Tuning a nanobody against a cupin domain

The surface this binder covers is a patch of beta strands and neighbouring loops on a cupin type-2 domain-containing protein from Actinomycetota. The binder is a nanobody with three variable loops, CDR1, CDR2 and CDR3. All structures and binding outcomes here are computer predictions, and none is measured.

Target sequence: MLNHALVSTQWHDTDAVSVWWGRFDDGGASDLHRHAGATQVYVVLDGEFVVDDGETELRLGPRDTAIIGPGEPHRIRAVGNSEVMVITTPGLR

Starting nanobody: QVQLVESGGGLVQPRGSLRLSCAASGFVRDIASISWYRQAPGKEREMVSTIRFLTGKINYSDSVKGRFTISRDNAKNTVYLHMNSLKPEDTAVYYCNAQSPFSNPWGQGTQVTVSS

A model of the two together, with the target as the first chain:
């Protein structure tokens, strides 16, 4: 069963930056998606995530980060119960 | 996942009014903002209005400011676009779009036609 997040909260919402926190069950995943005008940074807080662009995968553990540039397709998937912070610049709107 | 469904489009006379609805379902807690866009035949899709969920900040394009109002009903997970003083140049397919850190879905659109 795939869900985005069990719990998600927007910590900050400014024109310059948006900051989110999310908790996922094992196998929970985002859609494959892109943000045309924004850079997105994933910071793993607990557990593990796999970030993929439909062709290659990158596995992230606690304190690992990934940067996704504007327009780059990507999705994340939790391995085990996991938590992530997502920073987007400029802010999501 | 978040899904969006627009409704409320139709044919209206100039200076008339219409209310569009954008109903959200699924992981609605992931939504950071909902925006209305419109696309007239042969033109690029353009932003009409945006509402940010955390702060409540609202933006309008210059072409609709003073005539259109965006509002939100949290109990129904629905965002409205109240369109007043409609002009033939407002004729377009109106789309809603949601932004979240995990997806950015679009609705299918609803046609608004302002006849002269």
């Amino acid at each position: 069963m795939l869900n985005h997040a069990l719990v998600s909260t927007q910590w900050h919402d400014t024109d310059a930056v948006s900051v989110w926190w999310g908790r996922f069950d094992d196998g929970g995943a985002s859609d494959l998606h892109r943000h045309a005008g924004a850079t997105q940074v994933y910071v793993v807080l607990d557990g593990e995530f796999v970030v993929d662009d439909g062709e290659t995968e990158l596995r992230l553990g606690p304190r690992d980060t990934a940067i996704i540039g504007p327009g780059e397709p990507h999705r994340i998937r939790a391995v085990g119960n996991s938590e992530v912070m997502v920073i987007t610049t400029p802010g999501l709107r | 996942q978040v899904q969006l469904v627009e409704s409320g489009g139709g044919l209206v006379q100039p200076r008339g009014s219409l209310r569009l609805s954008c109903a959200a379902s699924g992981f609605v807690r992931d939504i950071a903002s909902i925006s209305w866009y419109r696309q007239a035949p042969g033109k690029e899709r353009e932003m009409v209005s945006t509402i940010r969920f955390l702060t409540g900040k609202i933006n309008y394009s210059d072409s609709v400011k003073g005539r259109f109002t965006i509002s939100r009903d949290n109990a129904k997970n629905t965002v409205y676009l109240h369109m007043n003083s409609l002009k033939p140049e407002d004729t377009a397919v109106y789309y809603c779009n949601a932004q979240s850190p995990f997806s950015n879905p679009w609705g299918q659109g609803t046609q608004v036609t302002v006849s002269s």

Residues are numbered straight along each chain, without an antibody numbering scheme. Mutations are always in the binder. Each mutant is compared with the parent sequence, meaning the best design up to that point.

1. Q: Claim: Ser100Val, in CDR3, makes a better binder than the parent sequence. Agree or disagree?
A: Disagree; it is predicted to bind worse. Valine replaces a small hydroxyl side chain with a branched, oily one. Neither the starting design nor the mutant docks reliably, so contacts cannot explain the decline.

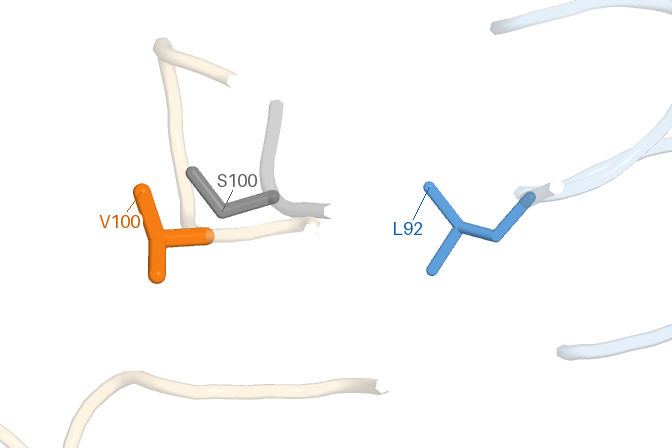
Ser100Val with target Leu92, showing the old side chain in gray, the new one in orange and the target in blue. Here and below, any dashes link polar atoms that lie close in one sampled model; the discussion ignores those that don't recur across predictions.

2. Q: Should I expect Leu54Tyr in CDR2, with Ser100Asn and Phe102Trp in CDR3, to boost binding?
A: No, expect a decline. All three side chains grow and gain hydrogen-bonding groups, but no dependable pose emerges. The loss cannot be assigned to any one mutation.

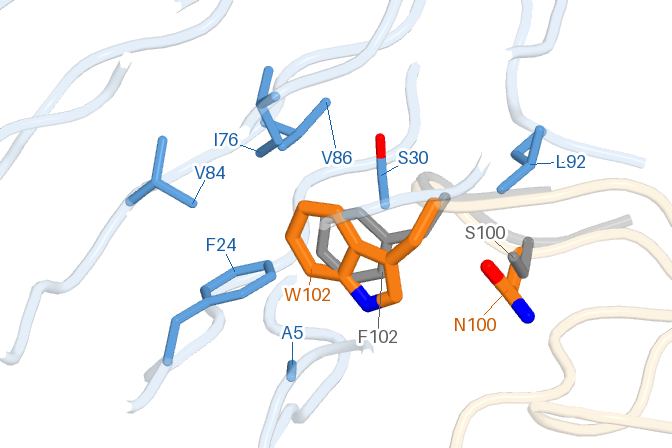
Phe102Trp and Ser100Asn with target Phe24, Ile76, Val84, Val86 and Leu92.

3. Q: Assume Asn104Ser is introduced in CDR3. Is binding predicted to drop?
A: No, it is predicted to stay about level. One small polar residue replaces another, and the binder's placement remains uncertain. The mutation is not kept.

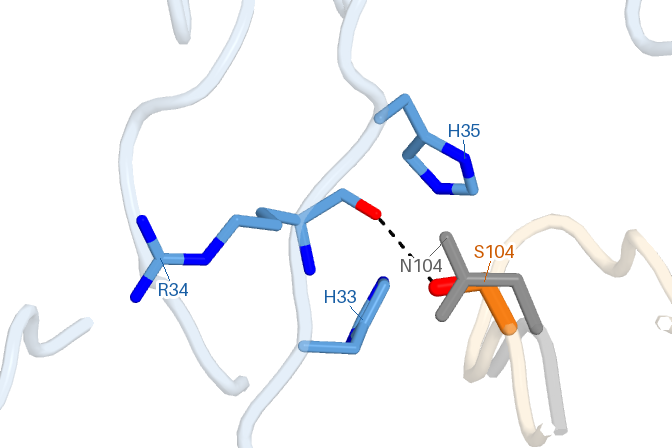
Asn104Ser with target His33, Arg34 and His35.

4. Q: Should the combination of Phe27Tyr in CDR1, Leu54Gln in CDR2 and Ser103Arg in CDR3 be avoided?
A: Not necessarily; it is roughly neutral in the prediction. It adds polarity and a positive charge without settling the binder on the target, so the parent sequence stays.

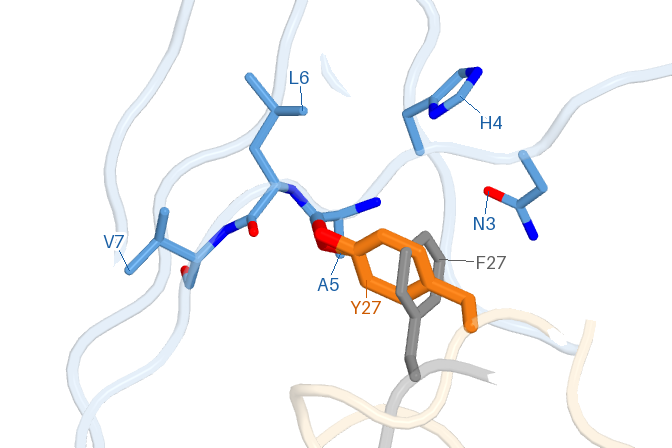
Phe27Tyr with the target stretch from Asn3 to Val7.

5. Q: Claim: the CDR2 mutant Leu54Phe outdoes the parent sequence. Agree or disagree?
A: Disagree; modelled binding is weaker. Phenylalanine keeps the position hydrophobic but is larger and flatter than leucine. With no trustworthy pose, it is unclear why that should hurt.

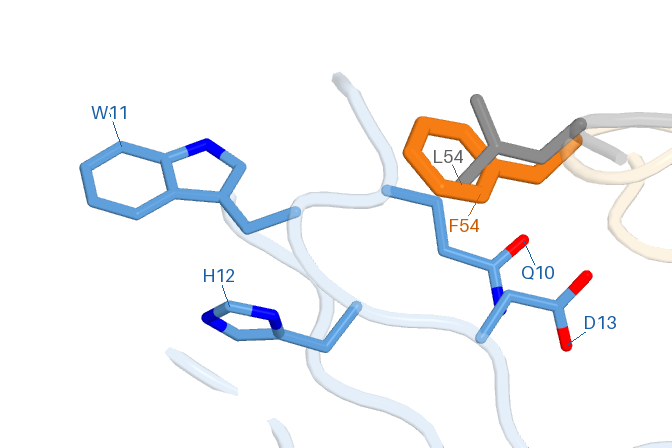
Leu54Phe with target Gln10, Trp11, His12 and Asp13.

6. Q: Should I expect a boost from Asp30Pro in CDR1, Arg52Glu in CDR2 and Asn104Gly in CDR3?
A: No, a decline is predicted. Proline restricts the backbone, glycine loosens it, and glutamate reverses a charge. There are no reliable contacts to show which matters.

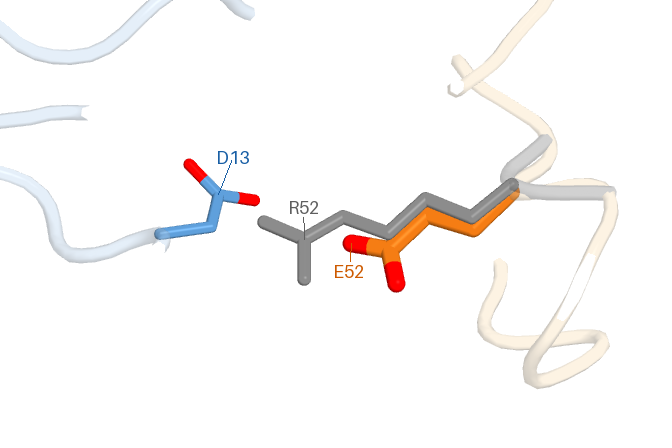
Arg52Glu with target Asp13, the old binder being overlaid on the new pose.

7. Q: Assume Asp30Asn, Arg52Thr and Ser100Arg are introduced, one in each loop. Is binding predicted to drop?
A: Yes, it is predicted to drop. CDR1 loses a negative charge, and a positive one moves from CDR2 to CDR3. The docking stays too uncertain to supply a reason.

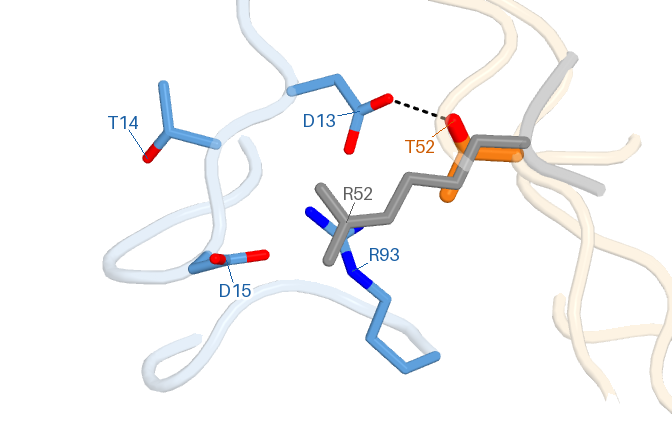
Arg52Thr with target Asp13, Thr14, Asp15 and Arg93.

8. Q: Should Phe27Asn in CDR1, with Pro101Thr and Phe102Ala in CDR3, be avoided?
A: Yes, predicted binding falls. The mutant gives up two aromatic rings and a rigid proline. Losing hydrophobic surface may be the cost, though no firm pose backs that inference.

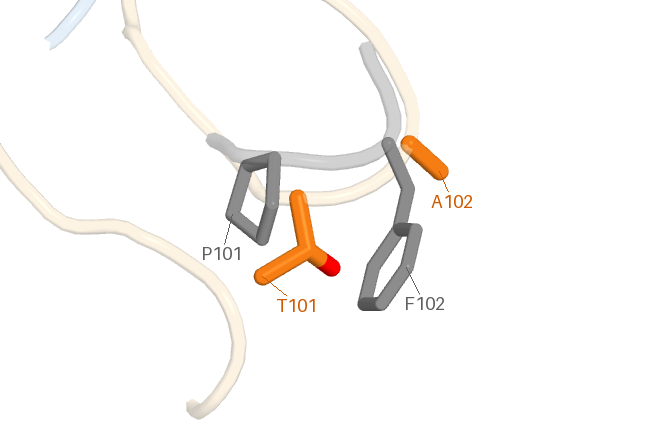
Phe102Ala and Pro101Thr, with the old binder overlaid on the new pose and no target residue near enough to draw.

9. Q: Claim: Ile31Phe and Ser33Glu in CDR1, with Ser103His in CDR3, improve on the parent sequence. Agree or disagree?
A: Disagree; the two are predicted to be about equal. Added rings and a negative charge leave the binding mode unresolved. The starting design remains the parent sequence.

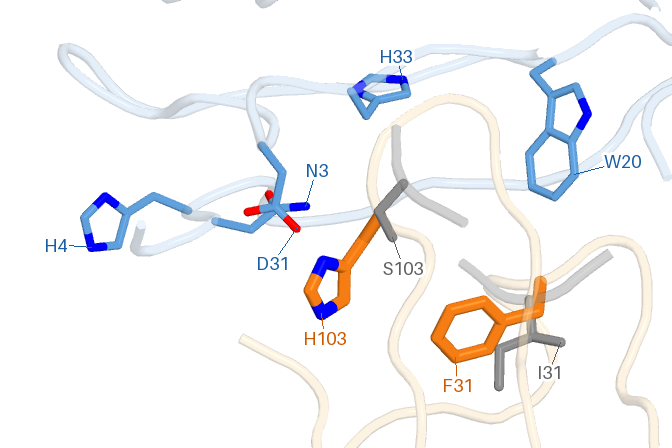
Ser103His and Ile31Phe with target Asn3, His4, Trp20, Asp31 and His33.

10. Q: Should I expect Ala32Gly in CDR1, with Phe102Trp and Ser103Thr in CDR3, to boost binding?
A: Yes, a boost is predicted, and a credible pose appears. Trp102 settles against target Gly22, Phe24, Ser30, Ile76, Val84 and Val86. It also hydrogen bonds to target Ser8 and pairs backbone to backbone with target Asp31. A broad indole ring with an NH group suits such a mostly oily pocket with a polar partner nearby.

Thr103 rests on target His4 and Asp31 and hydrogen bonds to the latter, while Gly32 only grazes target Gln10 and Trp20. Trp102 looks like an anchor, but it is also present in mutant 2, which fares worse, so the credit belongs to the combination. All three mutations enter the parent sequence.

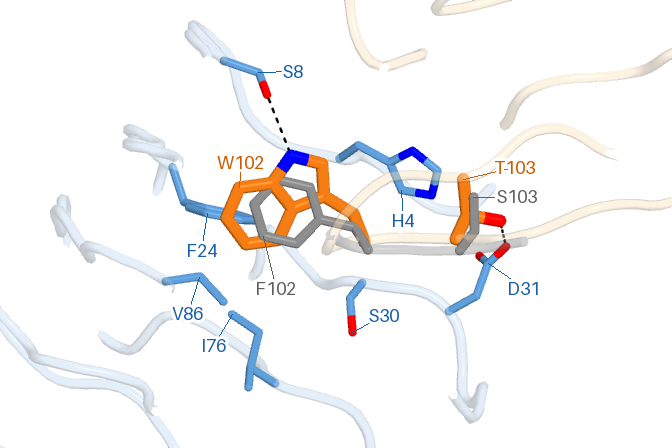
Phe102Trp and Ser103Thr with target His4, Ser8, Phe24, Asp31, Ile76 and Val86.

11. Q: Assume Arg52Val and Lys57Gly are introduced in CDR2, with Thr103Ser in CDR3. Is binding predicted to drop?
A: No, it is predicted to hold about steady. The salt bridges from Arg52 to target Asp13 and Asp15 disappear, as does the one from Lys57 to Asp15. Binder Thr55 stops packing on Asp13, and Ser103 touches target Asp31 without the hydrogen bond.

However, Arg52 sits close to the like-charged target Arg93, whereas Val52 simply packs against Arg93 and Asp13. Relief of that repulsion may offset the losses, or the salt bridges may add little. The parent sequence is unchanged.

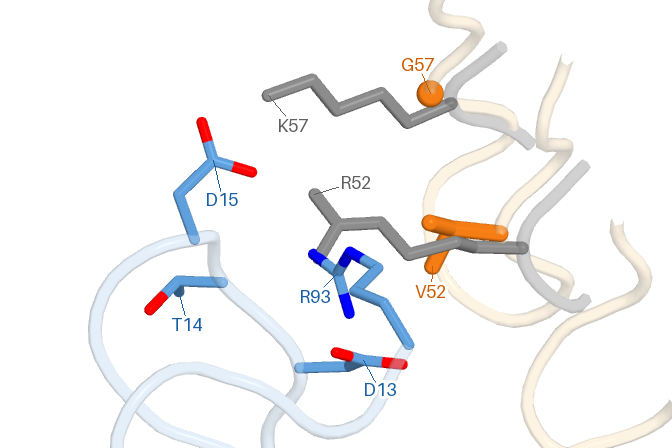
Arg52Val and Lys57Gly with target Asp13, Thr14, Asp15 and Arg93.

12. Q: Should Leu54Tyr in CDR2, with Ser100Met and Pro101Thr in CDR3, be avoided?
A: Yes, predicted binding drops sharply, and the pose becomes unreliable. In the parent sequence, Leu54 lies against target Gln10 and Asp13, and Ser100 just brushes target His33, His35 and Leu92. Pro101 packs on target Trp20 and Val86, and its backbone hydrogen bonds to His33. Replacing proline may loosen the loop beside Trp102, though the two larger side chains could also be responsible.

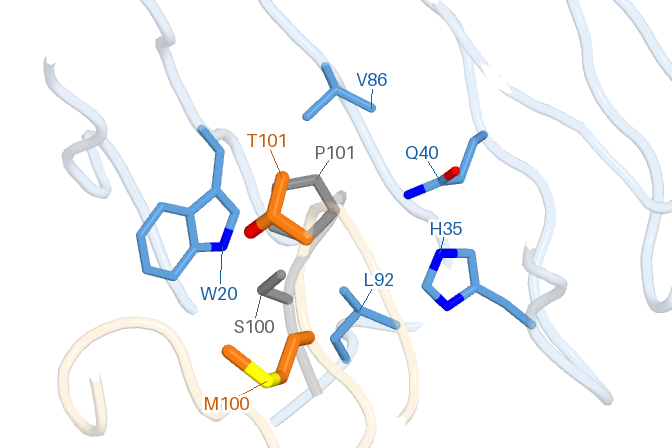
Pro101Thr and Ser100Met with target Trp20, His35, Gln40, Val86 and Leu92.

13. Q: Claim: Arg52Thr in CDR2, with Pro101Leu and Asn104Gln in CDR3, makes a better binder. Agree or disagree?
A: Disagree; it is predicted to bind far worse and has no clear docking position. The mutations remove the Arg52 salt bridges, replace Pro101 and lengthen Asn104, which hydrogen bonds to the backbone of target Arg34. Mutant 11 does without those salt bridges, so suspicion falls more on CDR3. Leucine is hydrophobic but cannot constrain a backbone as proline does.

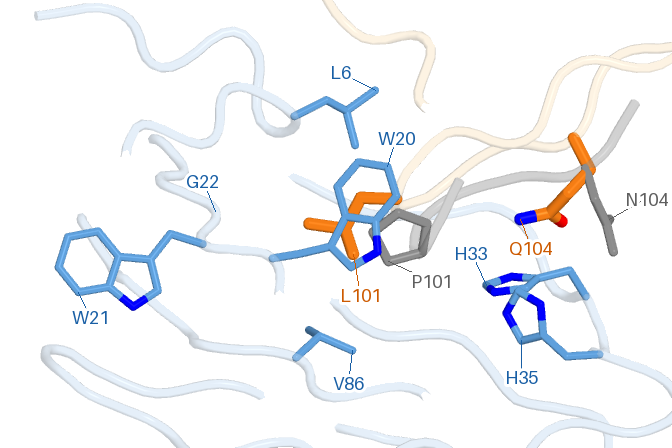
Pro101Leu and Asn104Gln with target Leu6, Trp20, His33, His35 and Val86.

14. Q: Should I expect a boost from Asp30Lys in CDR1, Arg52Trp in CDR2 and Trp102Met in CDR3?
A: No, expect a steep decline, with the pose no longer dependable. Asp30, which hydrogen bonds to target His4, has its charge reversed, and position 52 gains a bulky ring. Methionine lacks both the flat surface of Trp102 and its NH for bonding to target Ser8. A poorly filled pocket is a plausible cause, though it is not tested alone.

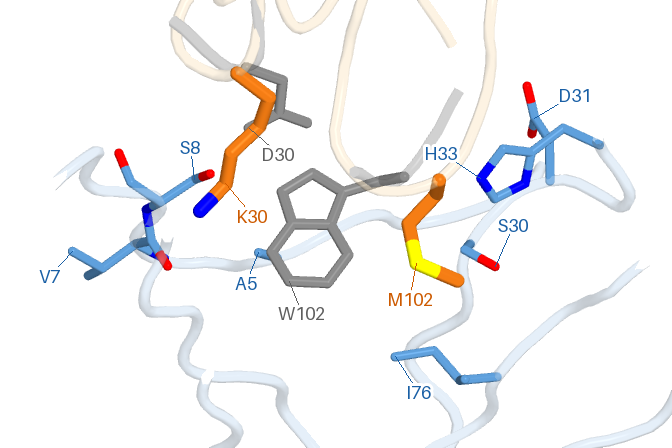
Trp102Met and Asp30Lys, overlaid on the earlier design's pose, with target Val7, Ser8, Asp31, His33 and Ile76.

15. Q: Assume Val28Ile and Asp30Tyr are introduced in CDR1, with Asn104Ser in CDR3. Is binding predicted to drop?
A: No, it is predicted to rise. Position 30 trades its hydrogen bond to target His4 for packing along target Leu6, Val7 and Ser8, a largely nonpolar stretch of strand that suits a ring. Ser104 touches target His33 in place of the old bond to Arg34. Position 28 makes no lasting contact in either form.

Elsewhere, binder Gln1 and Phe27 now meet target Met1 and Leu2 respectively, and binder Ser100 gains a backbone hydrogen bond to target His35. Tyr30 is the likeliest contributor, but it is not isolated. All three mutations are carried forward.

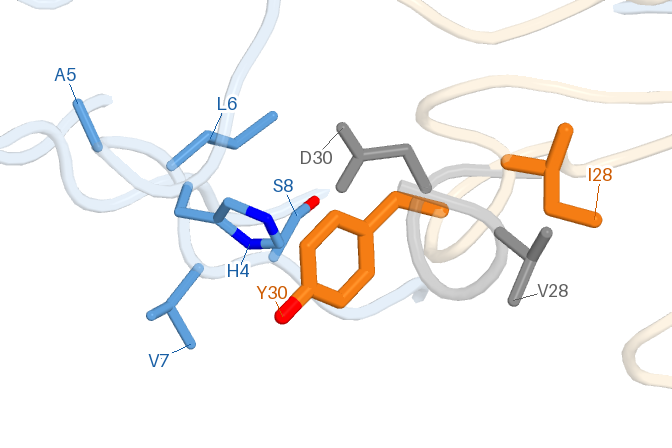
Asp30Tyr and Val28Ile with the target stretch from His4 to Ser8.

16. Q: Should the combination of Tyr30Val in CDR1, Leu54Gln in CDR2 and Trp102Leu in CDR3 be avoided?
A: Yes, computed binding collapses, along with confidence in the pose. Gone are the Tyr30 ring on the target strand, the nonpolar Leu54 contact with target Gln10 and Asp13, and Trp102, which by now also reaches target Leu2 and Leu6. Valine and leucine are oily but smaller than the rings they replace, which suggests that size and shape matter.

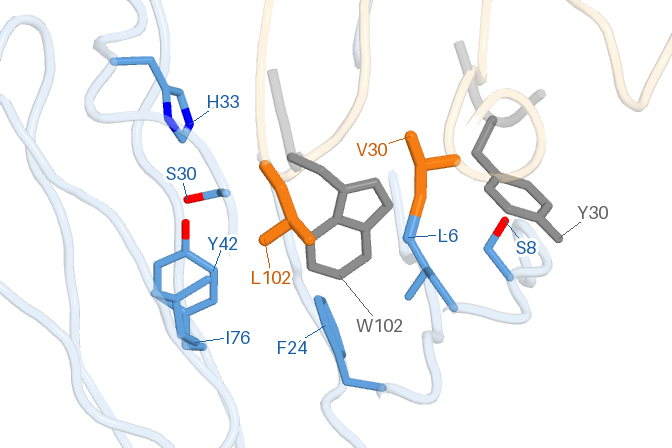
Trp102Leu and Tyr30Val with target Leu6, Ser8, Phe24, His33, Tyr42 and Ile76.

17. Q: Claim: the CDR3 mutant Gln99Tyr is a better binder than the parent sequence. Agree or disagree?
A: Agree, it is predicted to bind better. Gln99 hydrogen bonds to target His35 and lies against target Leu92 and Arg93. Tyr99 instead packs among target Trp20, His35, Thr88 and Leu92, and hydrogen bonds to target Gln40 and Thr88. A ring with a polar tip seems well matched to this mixed site.

Binder Ser33 and Arg52 also gain packing on target Leu92, with Arg52 bonding to its backbone. Binder Ser100 loses its bond to target His35, and Ser104 its packing on target His33. As the only change, Gln99Tyr earns the credit and joins the parent sequence.

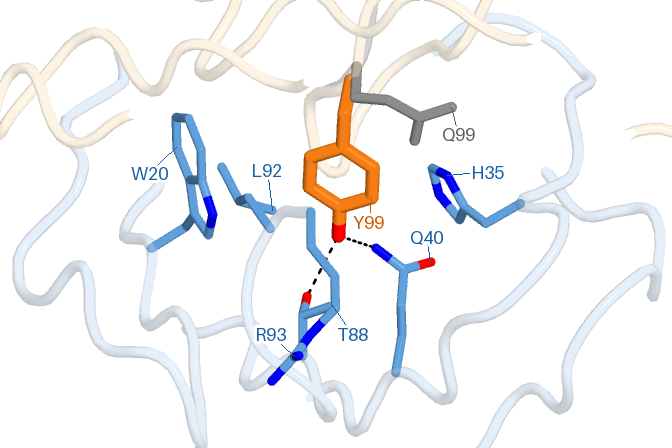
Gln99Tyr with target Trp20, His35, Gln40, Thr88, Leu92 and Arg93.

18. Q: Should I expect Tyr30Trp in CDR1, with Arg52Phe and Thr55His in CDR2, to boost binding?
A: No, expect a large decline. Trp30 covers the same target residues as Tyr30, so the damage probably lies in CDR2. Phe52 loses the salt bridges to target Asp13 and Asp15 and the hold on target Leu92. His55 loses the packing and hydrogen bonds that Thr55 makes with Asp13, and both new rings only skim that residue. Since mutant 11 tolerates valine at 52, ring bulk or the loss of Thr55 may matter more than charge.

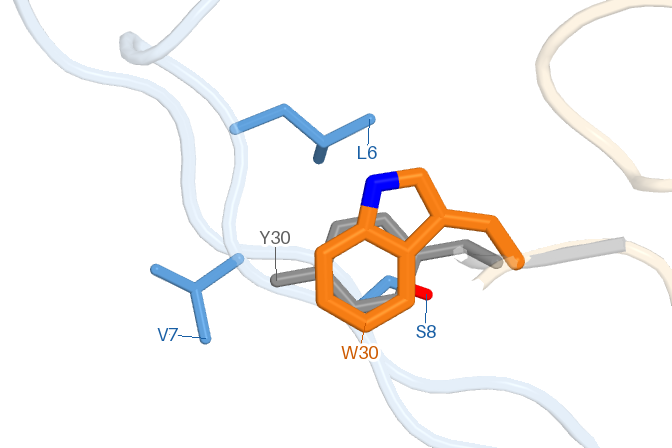
Tyr30Trp with target Leu6, Val7 and Ser8.

19. Q: Assume Ile31Val, Thr50Glu and Ser104Gly are introduced, one in each loop. Is binding predicted to drop?
A: Yes, it is predicted to drop heavily, leaving no convincing pose. Ile31 only brushes target Trp20, and Ser104 lightly meets target His33, Arg34 and His35. Thr50 packs on target Arg93, which glutamate might seem to complement. The longer, charged side chain may not fit, or glycine may slacken CDR3; the contacts do not decide it.

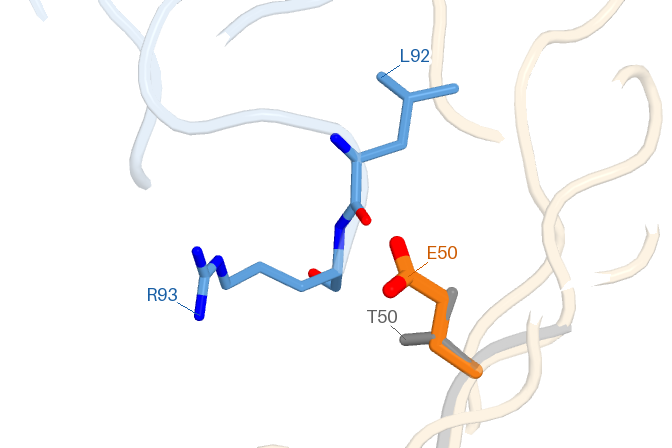
Thr50Glu, overlaid on the earlier design's pose, with target Leu92 and Arg93.

The best design overall is mutant 17, which carries Val28Ile, Asp30Tyr, Ala32Gly, Gln99Tyr, Phe102Trp, Ser103Thr and Asn104Ser. It is predicted to bind far better than the starting design, although its modelled interface is only moderately certain.

Final nanobody: QVQLVESGGGLVQPRGSLRLSCAASGFIRYIGSISWYRQAPGKEREMVSTIRFLTGKINYSDSVKGRFTISRDNAKNTVYLHMNSLKPEDTAVYYCNAYSPWTSPWGQGTQVTVSS

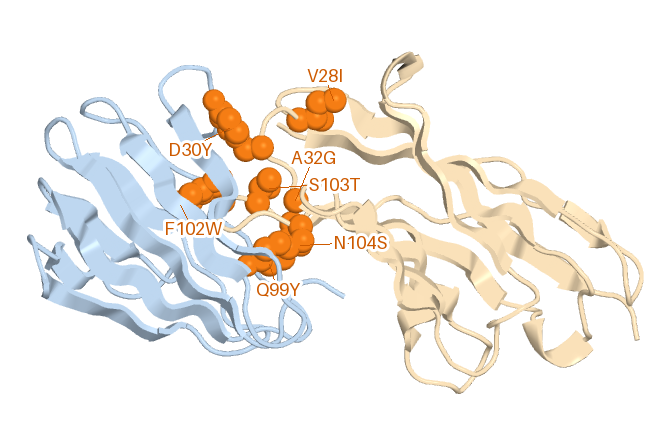
The whole final complex, with the target in pale blue, the binder in pale orange and side chains that differ from the start as orange spheres.

The predictions favor an interface centred on CDR3. They favor tryptophan at binder position 102, filling the pocket around target Phe24, Ile76, Val84 and Val86 and bonding to target Ser8. Beside it they favor a rigid proline at 101 against target Trp20, and threonine at 103 by target Asp31. Tyrosine at 99, which packs and reaches target Gln40 and Thr88, is the one gain traced to a single mutation.

Around that core, the favored design lays aromatic rings at binder positions 27 and 30 along the target's N-terminal stretch. It keeps compact threonines at 50 and 55, against target Arg93 and Asp13, and leucine at 54. Arg52 and Lys57 face the target's acidic Asp13 and Asp15, though their salt bridges appear dispensable in an earlier parent sequence.

The predictions disfavor smaller side chains at 102, replacement of Pro101, rings at 52, 54 or 55, and glutamate at 50. Most of these warnings come from combined mutations, so they are less certain for any single position.